Designing a minibinder for a MAGE domain-containing protein

The target is a MAGE domain-containing protein from Boreoeutheria.

Target sequence: MTVLGVIFTKGNCATEEQVWEVLNMMGLYPGRKHFIYGDPRKLITRDLVKENYLEYRQVVNSDPPRYEFLWGPRAHAETSKMRVLEFLAKIHDTIPSAFPSYYEEALRDEEERAQARAAAKALIAARANARSRAMASARSRAMASSSSHP

Starting binder sequence: MSKFEKTVSKYSPEEKKIFGPIMEFELEEAIKRLKKLKKNSDKNSPETKKKIKQFKEFIKRLIKVIKALA

Co-folded model of the target and the binder:
């Protein structure tokens, strides 16, 4: 939750430095084991990446190389920006619109997700229609072939 | 000023407003795990006493961070 929330607060990605700033506030450091989280560097750069909750990539055109975190495919599948914002708002007994900039981003994300679902449905329907036409054509050929069989 | 107070001071008001609930989430989870530890471990074994102390210290830190973000 925490790293996903930090990434959300920074838009679509957060630099490694921005993530560590927040974790350092909690007492989590990249060279120090924590009794709850174990090795925090391994957790955020390897374990959560391996589980597809995070993506960890080099910042475009960075010299020296710097890295950033994004939501991975599993995070997008299991939650959403609006769900995260609703959860955080509930903690303070308020509503998502109490965070205007984050709420607008969460609404934009919901629209993008709805468009992606509509596109996926259209593709599935197109494939099903093509398959139905192929099957109908094959049946017509089979019936014609069967009736002409000696 | 402490290290984390310097970090917090550079956050925008909207960032402080959203980071507060993030830290409160972590605090609530730590409190739940501490309560569970006290019940499930049954007794005051040395291992359990050490973990309880570690959770109490972590909870104290989270409370300080939440106050700084407020």
């Amino acid at each position: 939750m925490t790293v996903l929330g930090v990434i959300f607060t920074k838009g679509n990605c957060a630099t490694e430095e921005q993530v560590w700033e927040v974790l350092n506030m909690m007492g989590l450091y990249p060279g120090r084991k924590h009794f709850i989280y174990g090795d925090p560097r391994k957790l955020i750069t390897r374990d959560l990446v391996k589980e597809n909750y995070l993506e960890y990539r080099q910042v475009v055109n960075s010299d020296p190389p710097r890295y950033e975190f994004l939501w991975g495919p599993r995070a997008h599948a299991e939650t959403s920006k609006m769900r995260v914002l609703e959860f955080l708002a509930k903690i303070h007994d308020t509503i998502p619109s109490a965070f205007p900039s984050y709420y607008e981003e969460a609404l934009r994300d919901e629209e993008e997700r709805a468009q992606a679902r509509a596109a996926a449905k259209a593709l599935i329907a197109a494939r099903a229609n093509a398959r139905s036409r192929a099957m109908a054509s094959a049946r017509s050929r089979a019936m014609a072939s069967s009736s002409s069989h000696p | 000023m402490s290290k984390f107070e310097k970090t917090v001071s550079k956050y925008s008001p909207e960032e402080k407003k959203i980071f507060g609930p993030i830290m409160e989430f972590e605090l609530e989870e730590a409190i739940k795990r501490l309560k569970k530890l006290k019940k499930n471990s049954d007794k005051n074994s040395p291992e359990t006493k050490k973990k309880i102390k570690q959770f109490k210290e972590f909870i104290k830190r989270l409370i300080k961070v939440i106050k700084a973000l407020a």

The structures and binding effects described here are a prediction model's presumably reasonable guesses, not measurements.

What does E29K do in the binder's second helix, where Glu29 has no steady contact with the target? It is predicted to boost binding and joins the working design. Lys29 only grazes target Tyr37, so the contacts do not explain the gain.

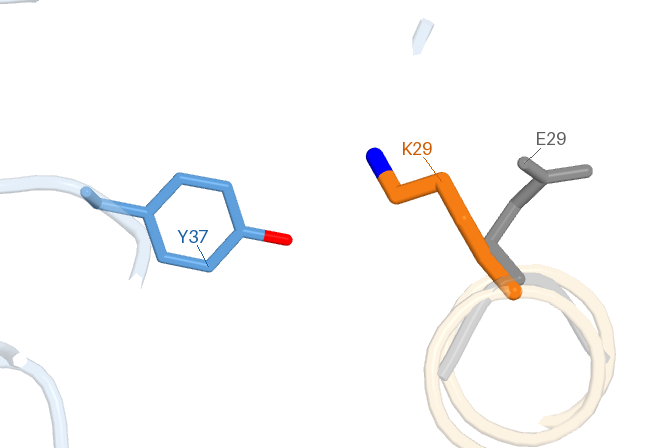
E29K beside target Tyr37, with the old side chain gray, the new one orange and target residues blue. Dashes in these pictures mark polar contacts in a single prediction; the description keeps to bonds found in a majority of the models.

How does E14T fare, given that binder Glu14 hydrogen-bonds to target Ser101 and packs against Tyr102? The predicted effect is negative, and Glu14 stays. Threonine keeps the Tyr102 contact but loses the hydrogen bond, probably because it is too short to reach.

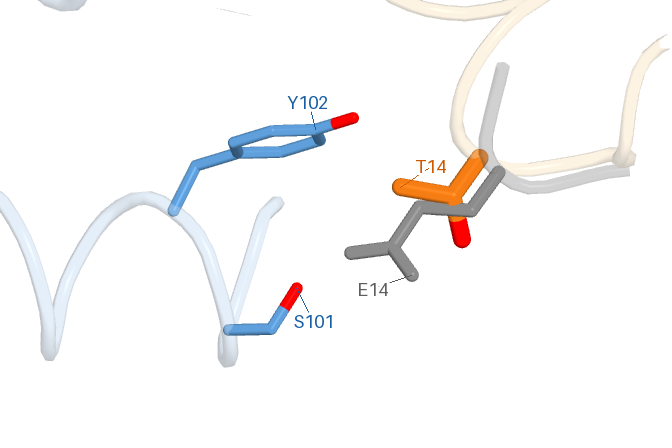
E14T with target Ser101 and Tyr102.

What about E14L together with F25L, which replaces a binder ring resting on target Met1 and Phe87? The pair is predicted to weaken binding and is dropped. Leu25 keeps both partners, while Leu14 packs against target Phe99 and Tyr102 but cannot hydrogen-bond to Ser101. That loss echoes E14T, though either replacement could be responsible.

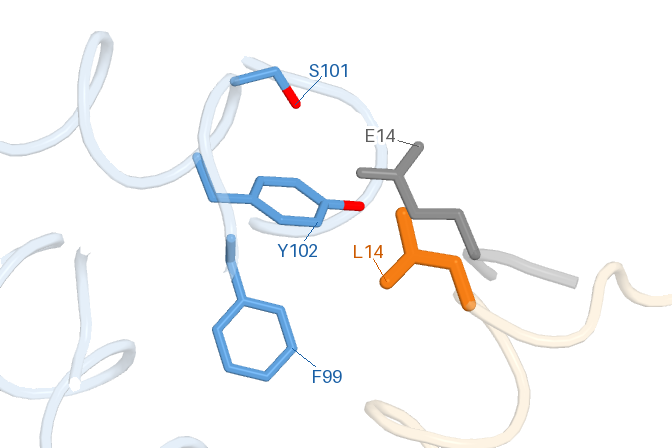
E14L with target Phe99, Ser101 and Tyr102.

What happens with F58L in the third helix, where binder Phe58 touches target Met26, His34, Phe35 and Ile36? This variant is expected to be a weaker binder and is set aside. Leucine retains only Phe35, suggesting that it takes a broad ring to span this largely hydrophobic patch.

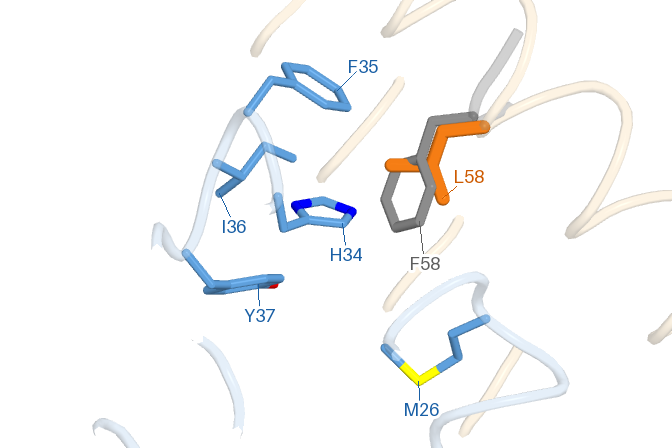
F58L with target Met26, His34, Phe35, Ile36 and Tyr37.

How does I22F affect the spot where binder Ile22 lies against target Thr2, Gly5 and Leu88? It is computed to be unfavorable, so isoleucine remains. The ring trades Thr2 for target Met1 and Val84, while binder Glu24 loses its hold on target Ile91 and His92. The extra bulk may shift how the helix sits.

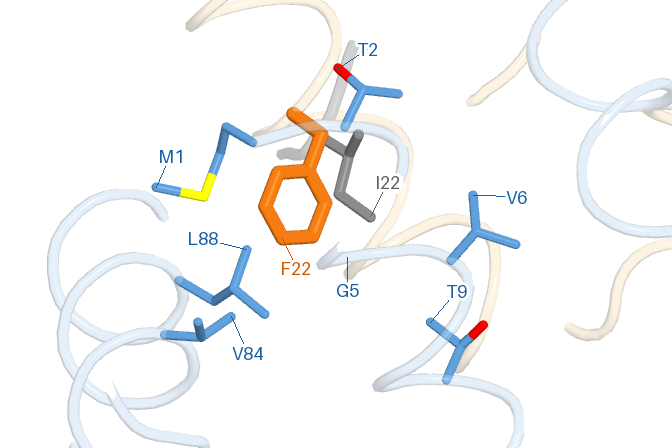
I22F with target Met1, Thr2, Gly5, Val6, Thr9, Val84 and Leu88.

What comes of Y11T in the binder loop, where Tyr11 hydrogen-bonds to target Glu21 and packs against Met25? It is predicted to diminish binding and is not kept. Threonine makes no lasting contact, presumably because it lacks tyrosine's reach.

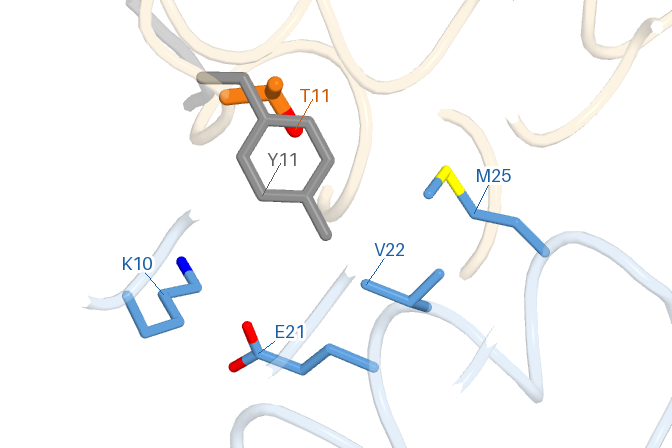
Y11T with target Lys10, Glu21, Val22 and Met25.

What does G20R do where binder Gly20 just brushes target His92? Predicted binding is essentially unchanged, and glycine stays. Arginine does pack against His92, but this contact seems to add little.

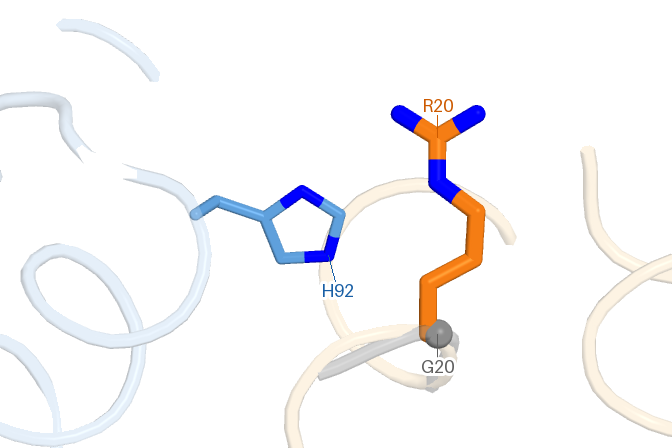
G20R beside target His92.

How do P21A and K51R work together? Binder Pro21 sits against target Leu88, Ile91 and His92, and binder Lys51 grazes target Phe35. The pair is predicted to strengthen binding greatly, and both enter the working design. Ala21 keeps Leu88 and His92, and Arg51 packs against Phe35. Alanine may make the second helix more regular by restoring the backbone hydrogen-bond donor that proline lacks, and arginine's flat end suits an aromatic neighbor. Neither is tried alone, so the credit cannot be divided.

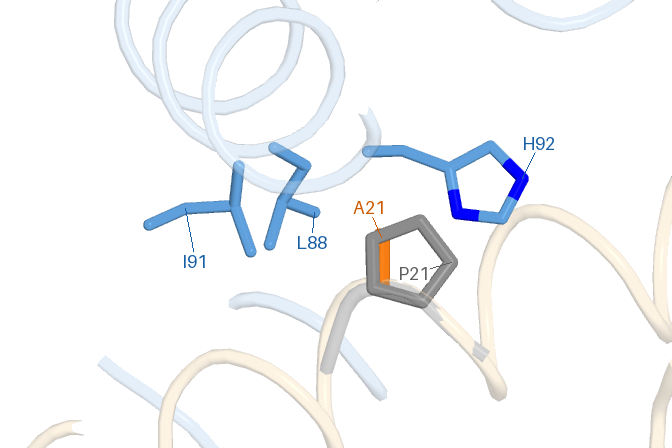
P21A with target Leu88, Ile91 and His92.

What about G20S, with binder Gly20 now making no steady target contact? The predicted effect is neutral, and glycine is again retained. Serine only skims target His92. Together with the arginine variant, this suggests that position 20 matters little to the interface.

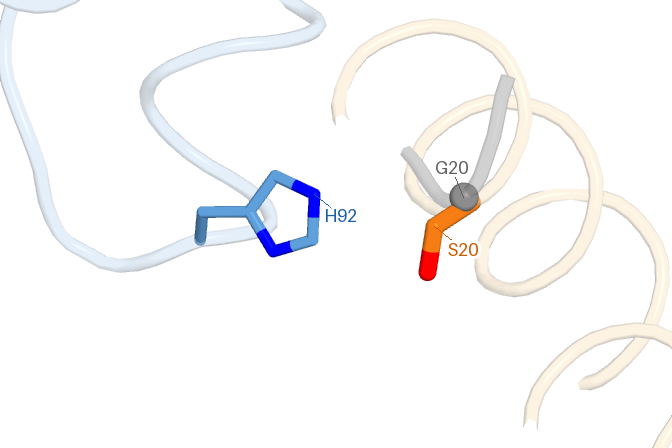
G20S beside target His92.

What follows from F55Y, where binder Phe55 packs against target Phe35 and Ile36? Computed binding stays about level, so the replacement is not adopted. Tyrosine holds the same partners, and its hydroxyl finds no evident use.

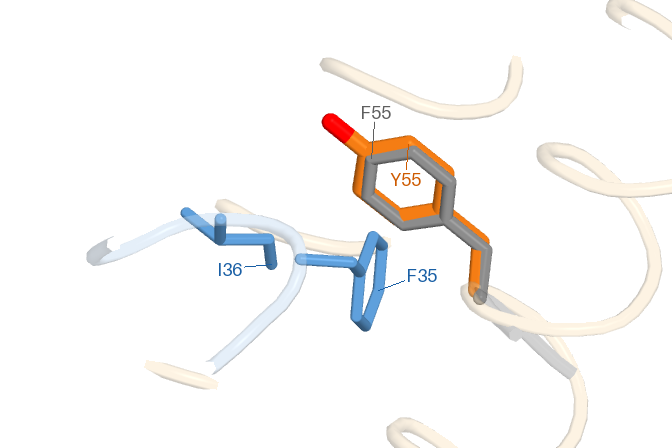
F55Y with target Phe35 and Ile36.

How does I18A fare, when binder Ile18 touches target Phe8, Thr9, Leu88, Phe99 and Tyr102? The variant is expected to be a stronger binder and becomes the working design. Alanine keeps only Thr9 and Tyr102, but new contacts appear elsewhere: binder Val8 with target Met25, binder Glu15 with target Thr9, and binder Phe19 with target Lys10. A smaller side chain may let the surrounding residues settle more snugly.

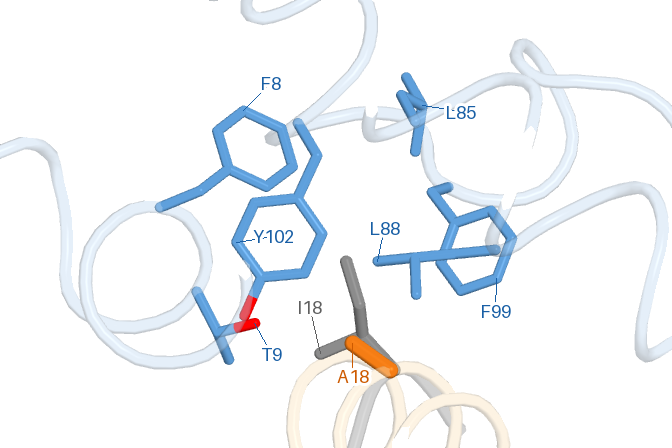
I18A with target Phe8, Thr9, Leu85, Leu88, Phe99 and Tyr102.

What happens when V8S is combined with L62K? Binder Val8 and Leu62 rest on target Met25 and Met26, respectively. The pair is predicted to diminish binding sharply and is discarded. Ser8 loses its contact, and Lys62 hardly reaches Met26. Polar groups are probably poor partners for these greasy methionines, though each replacement's share is unknown.

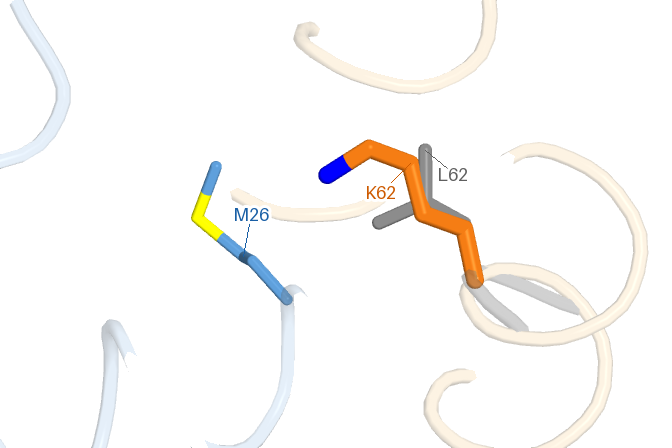
L62K beside target Met26.

What does F55Y do now that the working design carries Ala18, with binder Phe55 still on target Phe35 and Ile36? Again there is no appreciable predicted change, and phenylalanine stays. Tyrosine makes the same contacts, so either ring appears to serve.

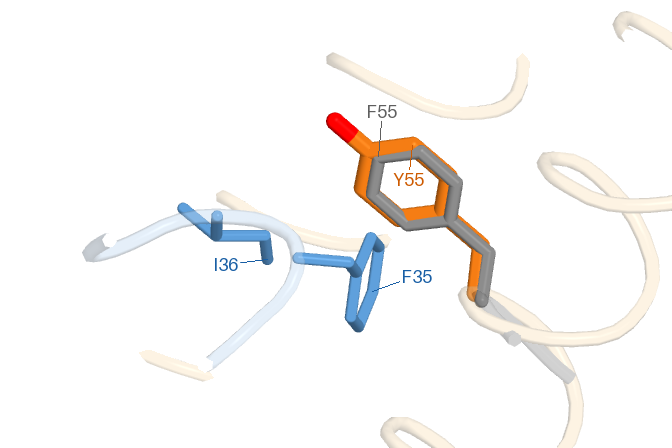
F55Y with target Phe35 and Ile36.

What about V8L, which enlarges the first-helix binder residue lying on target Met25? It is computed to be unfavorable, and valine is kept. Leucine still touches Met25, but binder Thr7 loses that contact, and binder Glu15 and Ala18 come away from target Thr9. The larger side chain may disturb the fit that appeared with Ala18.

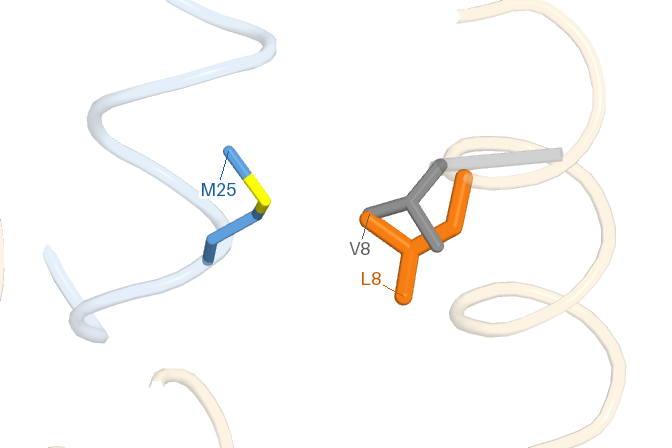
V8L beside target Met25.

How does K17L fare, where binder Lys17 packs against target His92 and Phe99 and shares a backbone hydrogen bond with His92? Predicted binding hardly moves, so lysine remains. Leucine preserves all of these interactions, which suggests that they do not depend on lysine's charge.

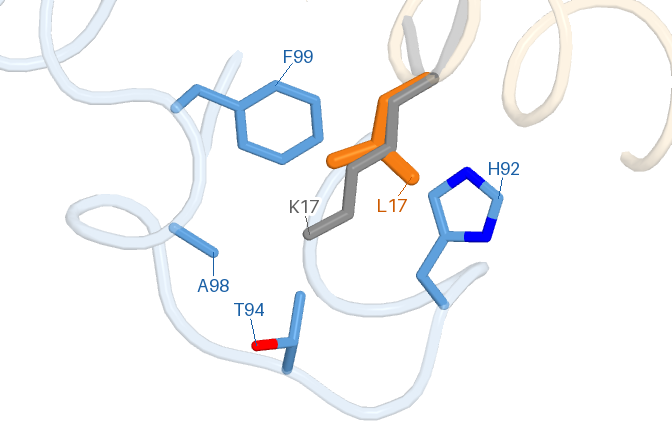
K17L with target His92, Thr94, Ala98 and Phe99.

What comes of Y11K, with binder Tyr11 now both packing against and hydrogen-bonding to target Glu21? The predicted effect is strongly negative, and tyrosine stays. Lys11 forms a salt bridge with Glu21, but the binder's own Lys10 loses its bridge to that residue, and binder Thr7 and Val8 lose target Met25. The new charge also lies close to target Lys10. Repulsion and competition for Glu21 probably add to the cost of removing the ring, which threonine also failed to replace.

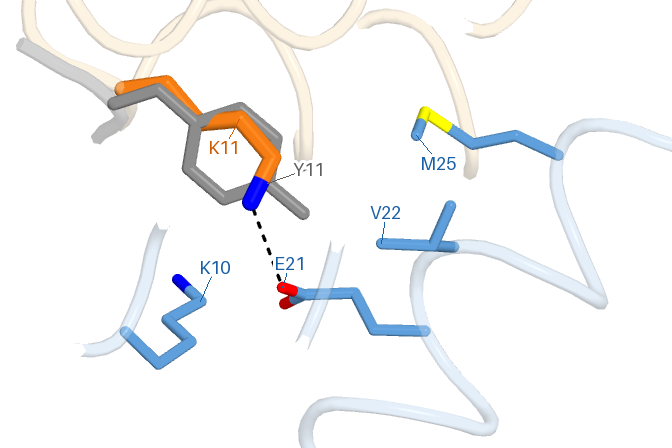
Y11K with target Lys10, Glu21, Val22 and Met25.

Which design comes out best overall? It carries I18A, P21A, E29K and K51R, and is predicted to bind far more strongly than the starting design, with a confidently modelled interface.

Final binder sequence: MSKFEKTVSKYSPEEKKAFGAIMEFELEKAIKRLKKLKKNSDKNSPETKKRIKQFKEFIKRLIKVIKALA

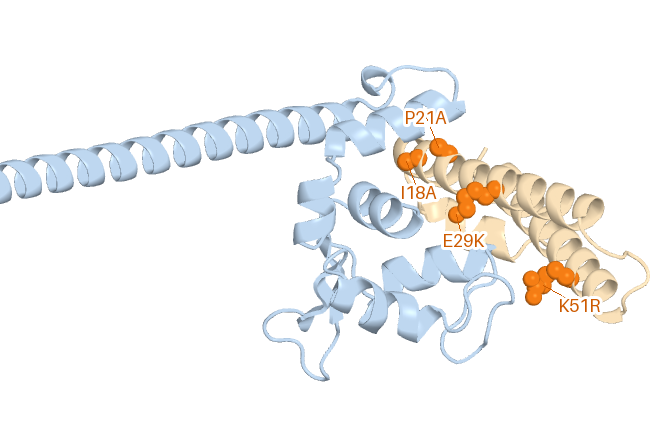
The final complex, with the target pale blue, the binder pale orange and the side chains that differ from the start as orange spheres.

What does this target want from a binder? The predictions favor hydrophobic cover for target Met25, Met26 and the patch around Phe35: a compact valine at binder position 8, a broad ring at 58, either phenylalanine or tyrosine at 55, and probably leucine at 62. Along the second helix they favor modest size, with alanine at 18 and isoleucine rather than phenylalanine at 22. Ala21 and Arg51 are favored as a pair, and Lys29 for reasons that remain unclear. Binder Phe19 and Glu26 also sit in the modelled interface, against target Val6 and Val22 and against target Thr2 and Tyr37 respectively, but are never varied.

Among polar contacts, the predictions favor binder Glu14 reaching target Ser101 and binder Tyr11 reaching target Glu21, while binder positions 17 and 20 tolerate the replacements tried. They argue against extra bulk at 8 and 22, polar groups facing both methionines, and a second lysine at 11 near target Lys10.